The site on this target turns on a single glutamate, held in a loop between an arginine and a proline. It offers a binder one negative charge, with more acids and several arginines close by. The target is the ABC-three component system middle component 6 from Micrococcales, and the binder is an antibody Fv with a heavy and a light chain. Everything below, structures and outcomes alike, was computed; nothing was measured in an assay.

Target sequence: MTIGSEILEELREPTSVSALWERYNARQRSAAKSRRITFDWFSLALAALYAMRLVDTSDSGYIRRAHVS

Starting design, both chains: VH: EVQLQQSGAELVRPGASVKLSCTASGFTFTRYLIHWVKQRPEQGLEWIGRIFTEDDSTRYAPKFQDKATITADTSSNTAYLQLSSLTSEDTAVYYCTRNIPFGGNALAYWGQGTTLTVSS VL: DIQMTQTTSSLSASLGDRVTISCRASQDIRGDLNWYQQKPDGTVKLLIYYTSRLQSGVPSRFSGSGSGTDYSLTISNLEQEDIATYFCQQGYNRAYTFGGGTKLEIK

Predicted structure:
């Protein structure tokens, strides 16, 4: 499963970047794996999702899933 | 102080529709989700759905997809739950709730509840 | 849908006791578990969110724990005001569901 797809699974409601990162981190800890994605890689993956039009931002600055009408 | 003030009790006939209201104060209405929850004694608590008041986007539990319509009016800070084709199964207390900040899924603040009775 | 099970529907305890209420999910919910208190008058309050985070204004005698499918709410030093029904709720997927509730009575 890609970093991007994991981020999308955690993005259920419009949420702040910091709260989304917190949820992604909790996912990594619960997997009990030694390897961890840093915030820099998380941010790059999130930017890629934005460029692919899979996420967007609300007027309040929340990250949300981009909906095709 | 965060408050969710719900409309008063309703007594309606089967087959009718009803629109319940929930007026918010003490927070920026467009920054949060408003959820609706149904409670019957033997069925417990059931999540109906929610609205994101900034963009009016909604989600519903599958059971309520064809029963409930959630709307909001940002000029009056009021969310609405419309229930259609009422039956005795719709007799319940209905709560509106607001989530915790920043898109969390916990329901931090609850209205006082509105009792709906569907009786012939 | 994810089923949330509270197998104990009612529970009696004495003032000052330590009480544990259990909640089980039908699948792994990765800690997305909230606890609510409903008083006899119908008033509902959030107690605990995301397994163990205490909501503002909630007494520290309330605590939450668990992981995977198994979660619990603990009330230490039980007080008269703790007479209520307690519900768990998962926020993991897009169709939130509640446990059936555990009614706590003081004997």
């Amino acid at each position: 499963m890609t970093i991007g797809s994991e981020i999308l699974e955690e993005l259920r409601e419009p949420t702040s970047v910091s709260a989304l990162w917190e949820r992604y981190n909790a996912r990594q800890r619960s997997a009990a794996k030694s390897r961890r994605i840093t915030f820099d890689w998380f941010s790059l993956a999130l930017a890629a999702l934005y460029a692919m039009r899979l996420v967007d931002t609300s007027d309040s600055g929340y990250i949300r899933r981009a909906h095709v009408s | 102080e965060v408050q969710l003030q719900q409309s008063g009790a309703e007594l309606v006939r089967p087959g009718a529709s009803v629109k319940l209201s929930c007026t918010a104060s003490g927070f920026t209405f467009t920054r949060y989700l408003i959820h609706w929850v149904k409670q019957r004694p033997e069925q417990g608590l059931e999540w109906i759905g929610r609205i994101f008041t900034e963009d009016d986007s909604t989600r519903y539990a599958p059971k309520f997809q064809d029963k409930a319509t959630i709307t909001a009016d940002t000029s009056s800070n009021t969310a609405y739950l419309q229930l259609s084709s009422l039956t005795s199964e719709d007799t319940a207390v209905y709560y509106c709730t607001r989530n915790i900040p920043f898109g969390g899924n916990a329901l931090a603040y609850w209205g006082q509840g509105t009792t709906l009775t569907v009786s012939s | 849908d994810i089923q949330m099970t509270q197998t104990t529907s009612s529970l009696s305890a004495s003032l000052g006791d330590r009480v544990t209420i259990s909640c089980r999910a039908s699948q792994d919910i990765r800690g997305d578990l909230n606890w609510y208190q409903q008083k006899p008058d119908g008033t509902v309050k959030l107690l605990i969110y995301y397994t163990s985070r205490l909501q503002s204004g909630v007494p520290s005698r309330f605590s939450g724990s668990g992981s995977g499918t198994d979660y619990s709410l603990t009330i230490s030093n039980l007080e008269q005001e703790d007479i209520a029904t307690y519900f768990c709720q998962q926020g993991y997927n897009r169709a939130y569901t509640f446990g059936g509730g555990t009614k706590l009575e003081i004997k």

Residues were numbered sequentially along each chain shown. The distinctive glutamate is target Glu13. In the starting design, heavy-chain Arg50 and Arg59 formed salt bridges with it, heavy-chain Leu33 packed against it, and light-chain Tyr96 hydrogen-bonded to it. Around it lay target acids Glu9, Glu10 and Glu22, and target arginines Arg12, Arg23, Arg27, Arg64 and Arg65. Each trial was compared with the parent, meaning the best design so far.

Trial 1 carried two heavy-chain mutations, arginine 31 to glutamate in CDR-H1 and asparagine 105 to glutamine in CDR-H3. The backbone of Arg31 had hydrogen-bonded to target Tyr62, while Asn105 had only grazed target Arg23. In the double variant, the interaction with the target was predicted to be strengthened, and it became the parent. Glu31 kept the backbone hydrogen bond and also packed against target Ser60; Gln105 now packed against Glu13. Elsewhere, heavy-chain Glu54 gained a salt bridge with target Arg64. One plausible reason is that an acid suits an arginine-rich surface better than another arginine does, but the two mutations were not separated.

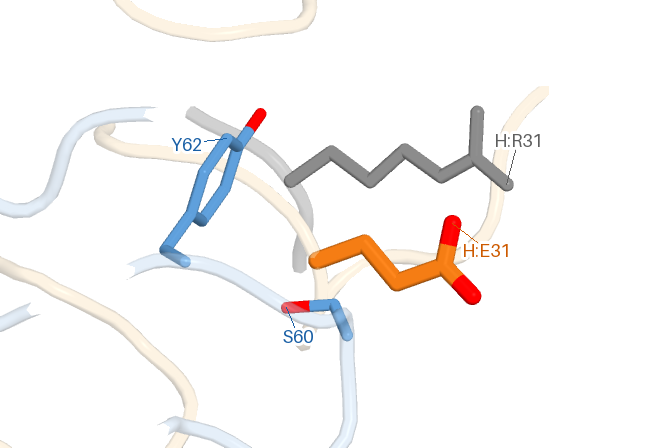
Heavy-chain arginine 31 to glutamate, with the old side chain in gray, the new one in orange, and target Ser60 and Tyr62 in blue. Dashes in these pictures mark polar contacts in a single prediction; some don't hold up in repeat predictions, and the text doesn't count them.

Trial 2 paired heavy-chain arginine 50 to lysine, in CDR-H2, with light-chain arginine 30 to valine, in CDR-L1. Arg50 had packed against Glu13 and formed a salt bridge with it. Arg30 had formed a salt bridge with target Glu10 and packed on target Ala26 and Arg27, despite the like charge of Arg27. Here's what the pair was predicted to do to this binder: it lowered affinity, and the parent stayed. The model placed neither new side chain with confidence. Valine has no charge to offer Glu10, which probably hurt, though the lysine may have contributed.

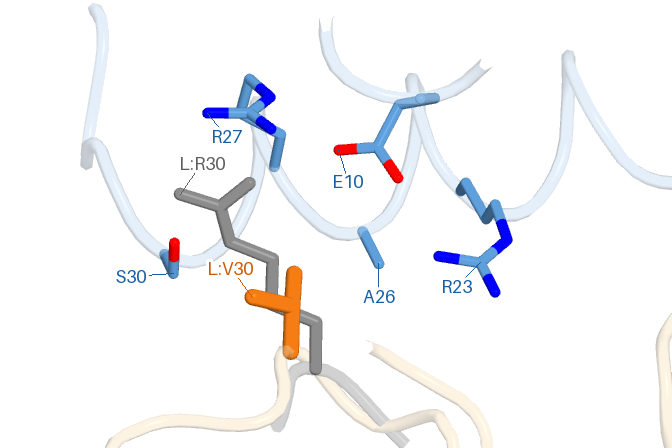
Light-chain arginine 30 to valine, with target Glu10, Arg23, Ala26, Arg27 and Ser30.

Trial 3 made one mutation, heavy-chain leucine 33 to isoleucine in CDR-H1. Leu33 had packed against Glu13. The variant was built from the parent and, toward the target, was predicted to be neither stronger nor weaker, so the parent was kept. Ile33 packed on target Pro14 and Tyr62 instead. Heavy-chain Asn99 gained a hydrogen bond to Tyr62, while Glu54 lost its salt bridge with Arg64. The near-tie probably reflects how alike the two side chains are in size and greasiness.

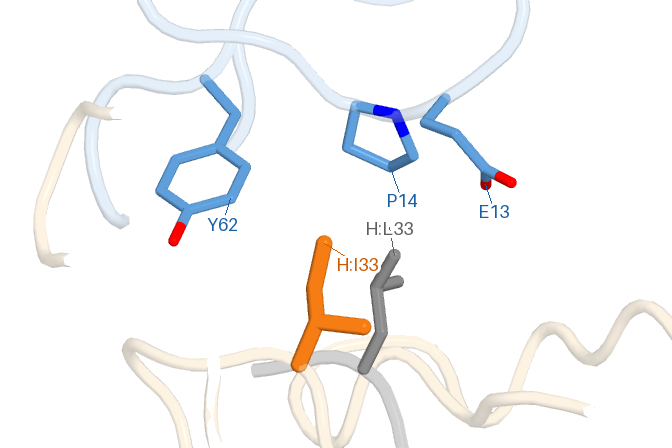
Heavy-chain leucine 33 to isoleucine, with target Glu13, Pro14 and Tyr62.

Trial 4 changed two CDR-H1 residues, heavy-chain glutamate 31 to serine and heavy-chain leucine 33 to lysine. Glu31 had packed on Ser60 and held Tyr62 through its backbone; Leu33 had packed against Glu13. Under this pair, binding to the target was predicted to be far worse, and the parent stayed. Neither new residue was placed confidently, so there were no new contacts to read. Swapping a greasy side chain for a charged one may have cost packing, but the loss belongs to the pair.

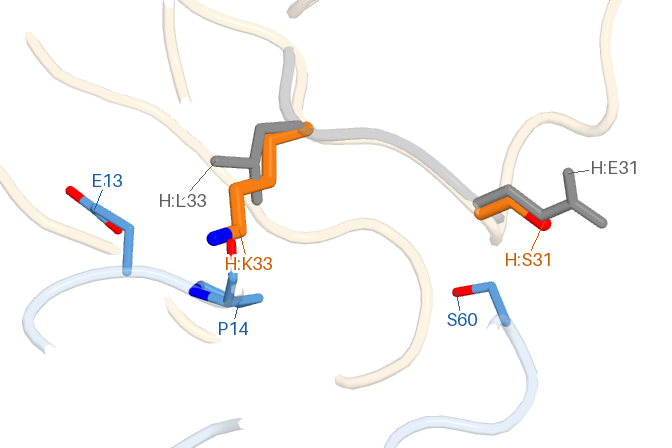
Heavy-chain glutamate 31 to serine and leucine 33 to lysine, laid onto the earlier design's pose, with target Glu13, Pro14 and Ser60.

Trial 5 tested light-chain tyrosine 96 to valine, in CDR-L3. Tyr96 had both packed against Glu13 and hydrogen-bonded to it. Computed against the parent, the outcome was strongly negative for binding, and the mutation was dropped. Val96 had no confident placement. Since this was a single mutation, the predicted loss is its own: valine is smaller and its side chain cannot hydrogen-bond, which likely left Glu13 less well satisfied.

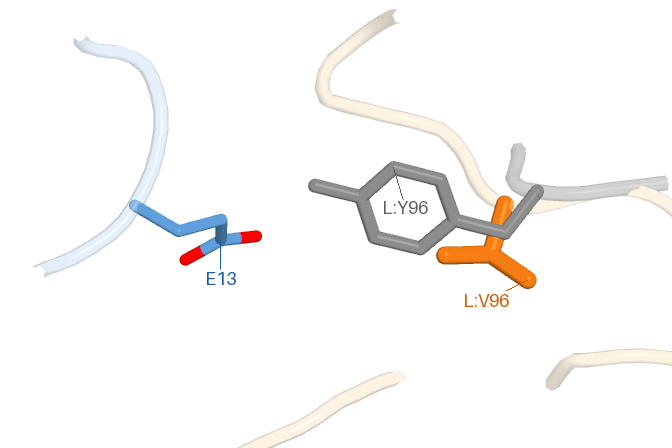
Light-chain tyrosine 96 to valine, laid onto the earlier design's pose, with target Glu13.

Trial 6 tested heavy-chain glutamate 54 to glycine, in CDR-H2. Glu54 had packed on target Ser58 and Asp59, hydrogen-bonded to the backbone of Asp59, and formed a salt bridge with Arg64, all while sitting near the like charge of Asp59. In the glycine variant, the interaction with the target was predicted to be greatly weakened, and the parent stayed. Gly54 was not confidently placed. With no side chain, glycine could make none of those side-chain contacts, which is the likely reason.

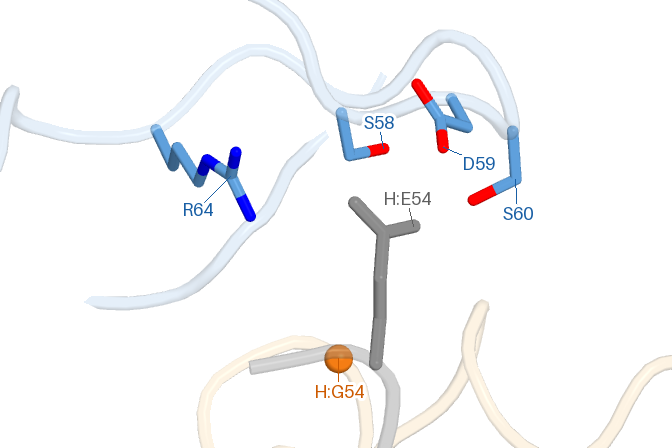
Heavy-chain glutamate 54 to glycine, laid onto the earlier design's pose, with target Ser58, Asp59, Ser60 and Arg64.

Trial 7 tested heavy-chain asparagine 99 to aspartate, in CDR-H3. In the parent, Asn99 had no steady contact with the target. Here's what the mutation was predicted to do to this binder: it raised affinity, and the variant became the parent. Asp99 made no steady contact either, but the whole pose shifted. Glu54 gained a hydrogen bond to Ser58 and packing on Ser60, and heavy-chain Phe102 packed on Glu22. In exchange, Glu54 lost its salt bridge with Arg64, Gln105 its packing on Glu13, and light-chain Arg30 its salt bridge with Glu10. These mixed changes do not explain the gain.

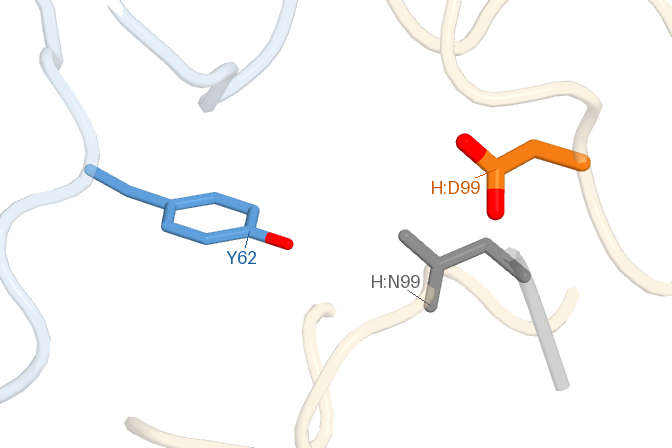
Heavy-chain asparagine 99 to aspartate, with target Tyr62.

Trial 8 tested light-chain tyrosine 92 to glutamate, in CDR-L3. Tyr92 had hydrogen-bonded to Arg12 through its backbone. The variant was built from the parent and, toward the target, was predicted to be the weaker binder; the parent stayed. Glu92 did form a salt bridge with Arg23, and light-chain Arg30 regained one with Glu10. But the pose shifted, and Leu33 and Arg50 both lost their packing on Glu13. The new charge pair probably did not repay those losses.

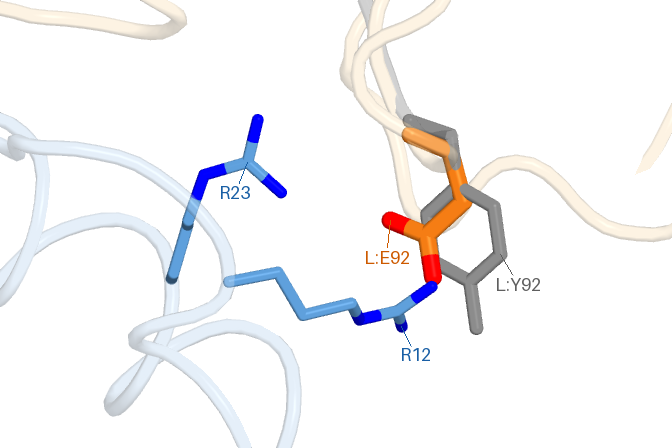
Light-chain tyrosine 92 to glutamate, with the old binder laid onto the new pose and target Arg12 and Arg23 shown.

Trial 9 combined two heavy-chain mutations, aspartate 56 to glycine in CDR-H2 and phenylalanine 102 to serine in CDR-H3. Asp56 had no steady contact. Phe102 had packed on Glu22 and Arg23, with a backbone hydrogen bond to Arg23. Under this pair, binding to the target was predicted to be far worse, and the parent stayed. Gly56 still touched nothing steadily, and Ser102 made only a faint contact with target Ala19. The pose shifted, and Arg50 lost its packing on Glu13. Losing a large aromatic ring is the likelier cause, though aspartate 56 to glycine was never tested alone.

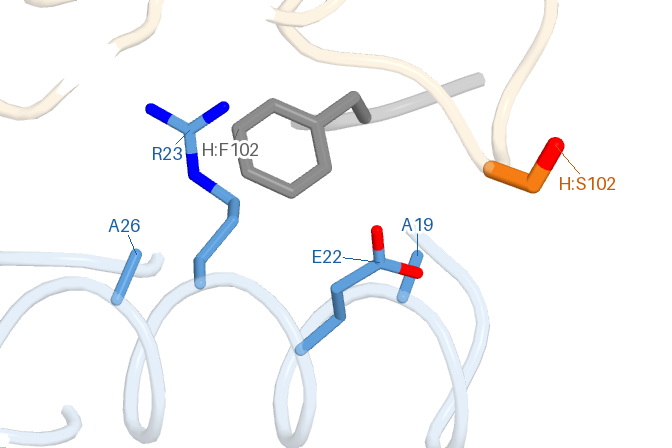
Heavy-chain phenylalanine 102 to serine, with target Ala19, Glu22, Arg23 and Ala26.

Trial 10 combined heavy-chain glutamine 105 to asparagine with light-chain tyrosine 92 to glutamate. Gln105 had hydrogen-bonded to Arg23, and the backbone of Tyr92 to Arg12. Computed against the parent, the outcome was strongly negative for binding, so neither mutation was kept. Asn105 only skimmed Glu13 and Arg23, and Glu92 made slight contact with Arg12, this time without a salt bridge to Arg23. On the same parent, the glutamate alone had been predicted to do less harm, so the shorter asparagine may have added to the loss.

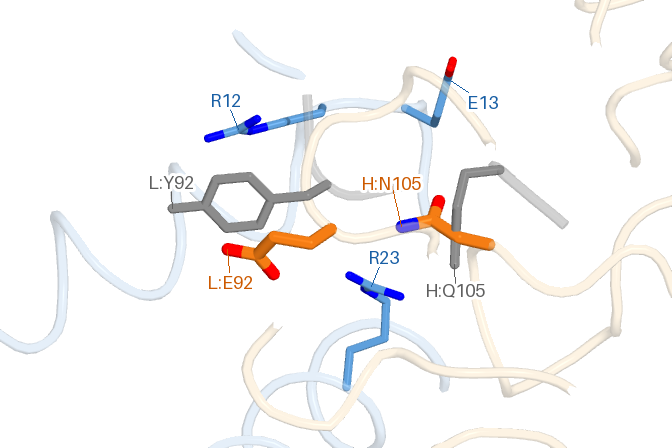
Light-chain tyrosine 92 to glutamate and heavy-chain glutamine 105 to asparagine, with target Arg12, Glu13 and Arg23.

Trial 11 paired heavy-chain leucine 33 to phenylalanine with light-chain arginine 53 to phenylalanine, in CDR-L2. Leu33 had packed against Glu13. Arg53 had formed a salt bridge with Glu22, with the like charge of target Arg29 nearby. In the double variant, the interaction with the target was predicted to be greatly weakened, and the parent stayed. Neither phenylalanine was confidently placed. A neutral ring cannot replace the charge pair with Glu22, but the larger residue at 33 may share the blame.

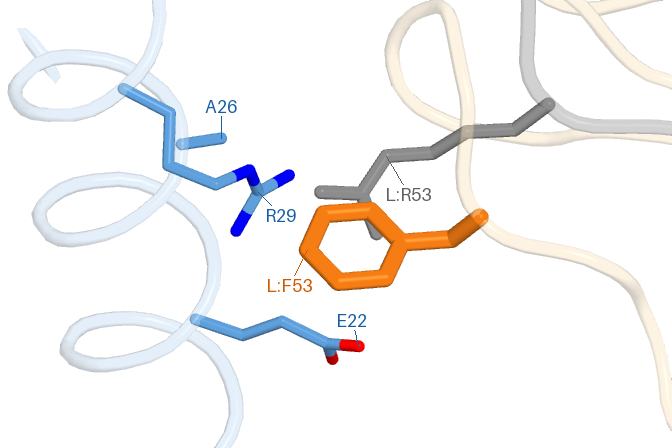
Light-chain arginine 53 to phenylalanine, with target Glu22, Ala26 and Arg29.

Trial 12 paired heavy-chain arginine 59 to glycine, in CDR-H2, with light-chain arginine 53 to tyrosine. Arg59 had formed a salt bridge with Glu13, and Arg53 one with Glu22. Here's what the pair was predicted to do to this binder: it lowered affinity by a wide margin, and the parent stayed. Neither replacement had a confident placement. Both mutations removed a positive charge that had faced an acid, which probably explains the loss without dividing it between them.

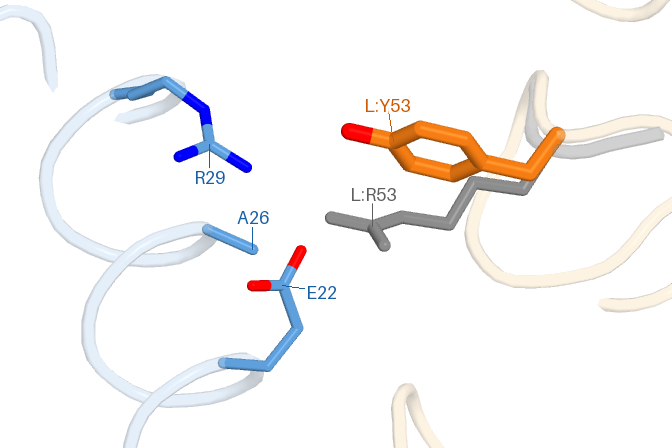
Light-chain arginine 53 to tyrosine, laid onto the earlier design's pose, with target Glu22, Ala26 and Arg29.

Trial 13 returned to heavy-chain leucine 33 to isoleucine, now in the parent that carried Asp99. Leu33 again packed against Glu13. The variant was built from that parent and, toward the target, was predicted to be neither stronger nor weaker, so the parent was kept. Ile33 packed against Glu13 just as leucine had, in keeping with two greasy side chains of equal size.

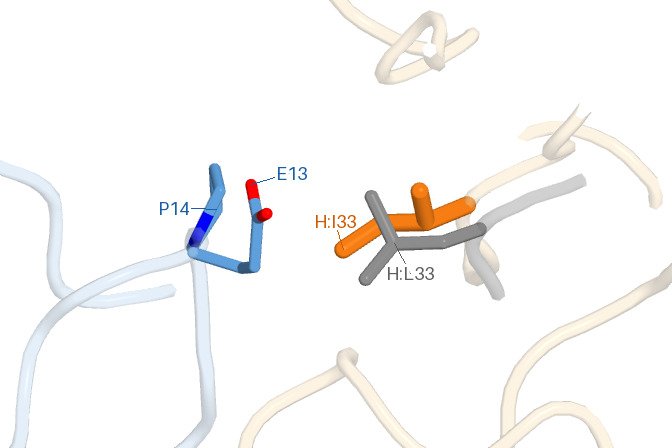
Heavy-chain leucine 33 to isoleucine, with target Glu13 and Pro14.

Trial 14 combined heavy-chain glutamate 54 to aspartate with heavy-chain glycine 103 to proline, in CDR-H3. Glu54 had hydrogen-bonded to Ser58 and Ser60 and to the backbone of Asp59 and Ser60. Gly103 had made only faint contacts. Under this pair, binding to the target was predicted to be far worse, and the parent stayed. Neither new residue held a steady contact, the pose shifted, and Phe102 lost its packing on Glu22. Aspartate keeps the charge but is shorter, so it may not have reached; the stiffer proline could also have disturbed its loop.

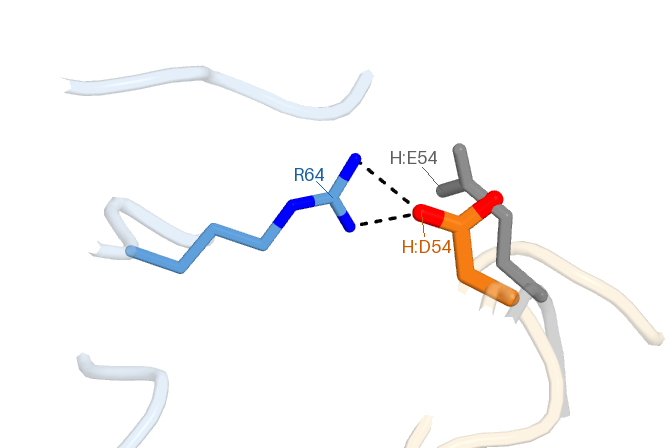
Heavy-chain glutamate 54 to aspartate, with the old binder laid onto the new pose and target Arg64 shown.

Trial 15 paired heavy-chain phenylalanine 52 to lysine, in CDR-H2, with light-chain arginine 53 to alanine. Phe52 had packed on Pro14 and Tyr62, and Arg53 had formed its salt bridge with Glu22. Computed against the parent, the outcome was strongly negative for binding, and the parent stayed. Neither new side chain was confidently placed. The pair gave up an aromatic surface and a charge partner at once, and either loss could plausibly matter.

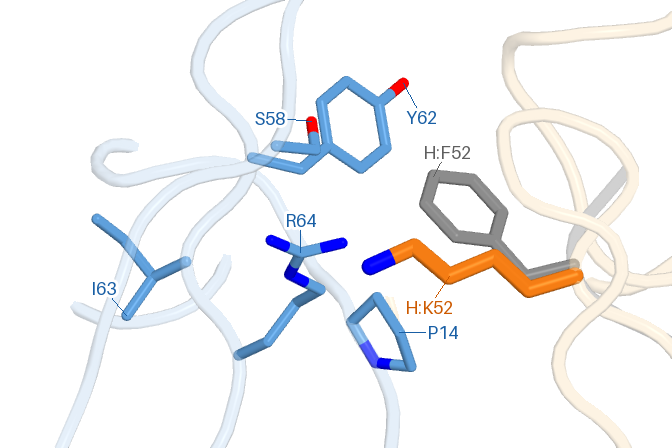
Heavy-chain phenylalanine 52 to lysine, laid onto the earlier design's pose, with target Pro14, Ser58, Tyr62, Ile63 and Arg64.

Trial 16 tested light-chain glycine 91 to aspartate, in CDR-L3. Gly91 had made only slight contact with Arg12. In the aspartate variant, the interaction with the target was predicted to be strengthened, and it became the parent. Asp91 formed a salt bridge with Arg23 and a backbone hydrogen bond to Arg12. Gln105 packed on Glu13 again, and Arg30 regained its salt bridge with Glu10. An acid facing an arginine is the simplest explanation.

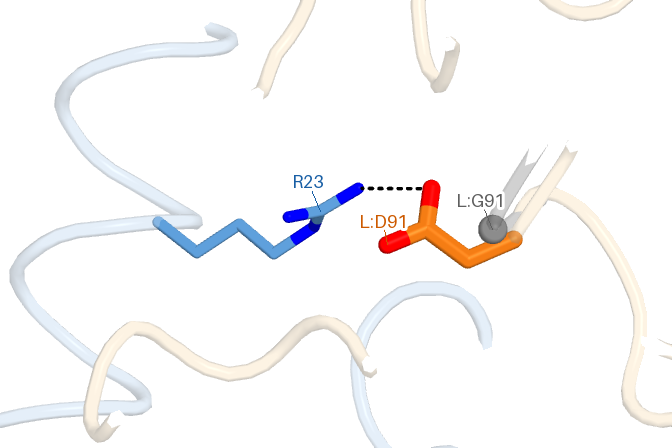
Light-chain glycine 91 to aspartate, with target Arg23.

The variant from trial 16 was the overall best, predicted to bind far better than the starting design, with moderate confidence in its modelled interface. It carried heavy-chain Glu31, Asp99 and Gln105, and light-chain Asp91.

Final design, both chains: VH: EVQLQQSGAELVRPGASVKLSCTASGFTFTEYLIHWVKQRPEQGLEWIGRIFTEDDSTRYAPKFQDKATITADTSSNTAYLQLSSLTSEDTAVYYCTRDIPFGGQALAYWGQGTTLTVSS VL: DIQMTQTTSSLSASLGDRVTISCRASQDIRGDLNWYQQKPDGTVKLLIYYTSRLQSGVPSRFSGSGSGTDYSLTISNLEQEDIATYFCQQDYNRAYTFGGGTKLEIK

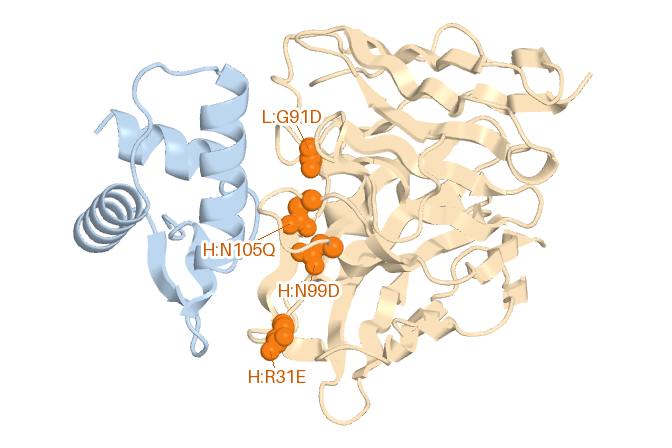
The whole final complex, with the target in pale blue, the binder in pale orange, and the side chains that differ from the start as orange spheres.

What does this target want from a binder? The predictions favored opposite charges, placed residue by residue. Glu13 was served by heavy-chain Arg50 and Arg59 and by light-chain Tyr96, which should be able to both pack and hydrogen-bond; valine there was costly on its own. Light-chain Arg30 and Arg53 faced the helix acids. Every neutral replacement at these two positions went with a predicted loss, but always alongside a second mutation.

Toward the target's arginines, an acid at light-chain 91 helped, while one at 92 did not, even when it paired with Arg23. Position mattered as much as charge. Heavy-chain 54 favored a full-length glutamate: glycine failed alone, and aspartate failed alongside a proline. Heavy-chain 33 accepted leucine or isoleucine equally, while lysine and phenylalanine appeared only in losing pairs. Aromatic rings at heavy-chain 52 and 102 also looked worth keeping, with the same caution about paired mutations. Heavy-chain Asp99 helped for reasons the contacts do not show, and the gain from Glu31 and Gln105 remains shared. The predictions advise against stripping charge from the arginines that face acids, shortening Glu54, or trusting one new salt bridge to pay for a shifted pose.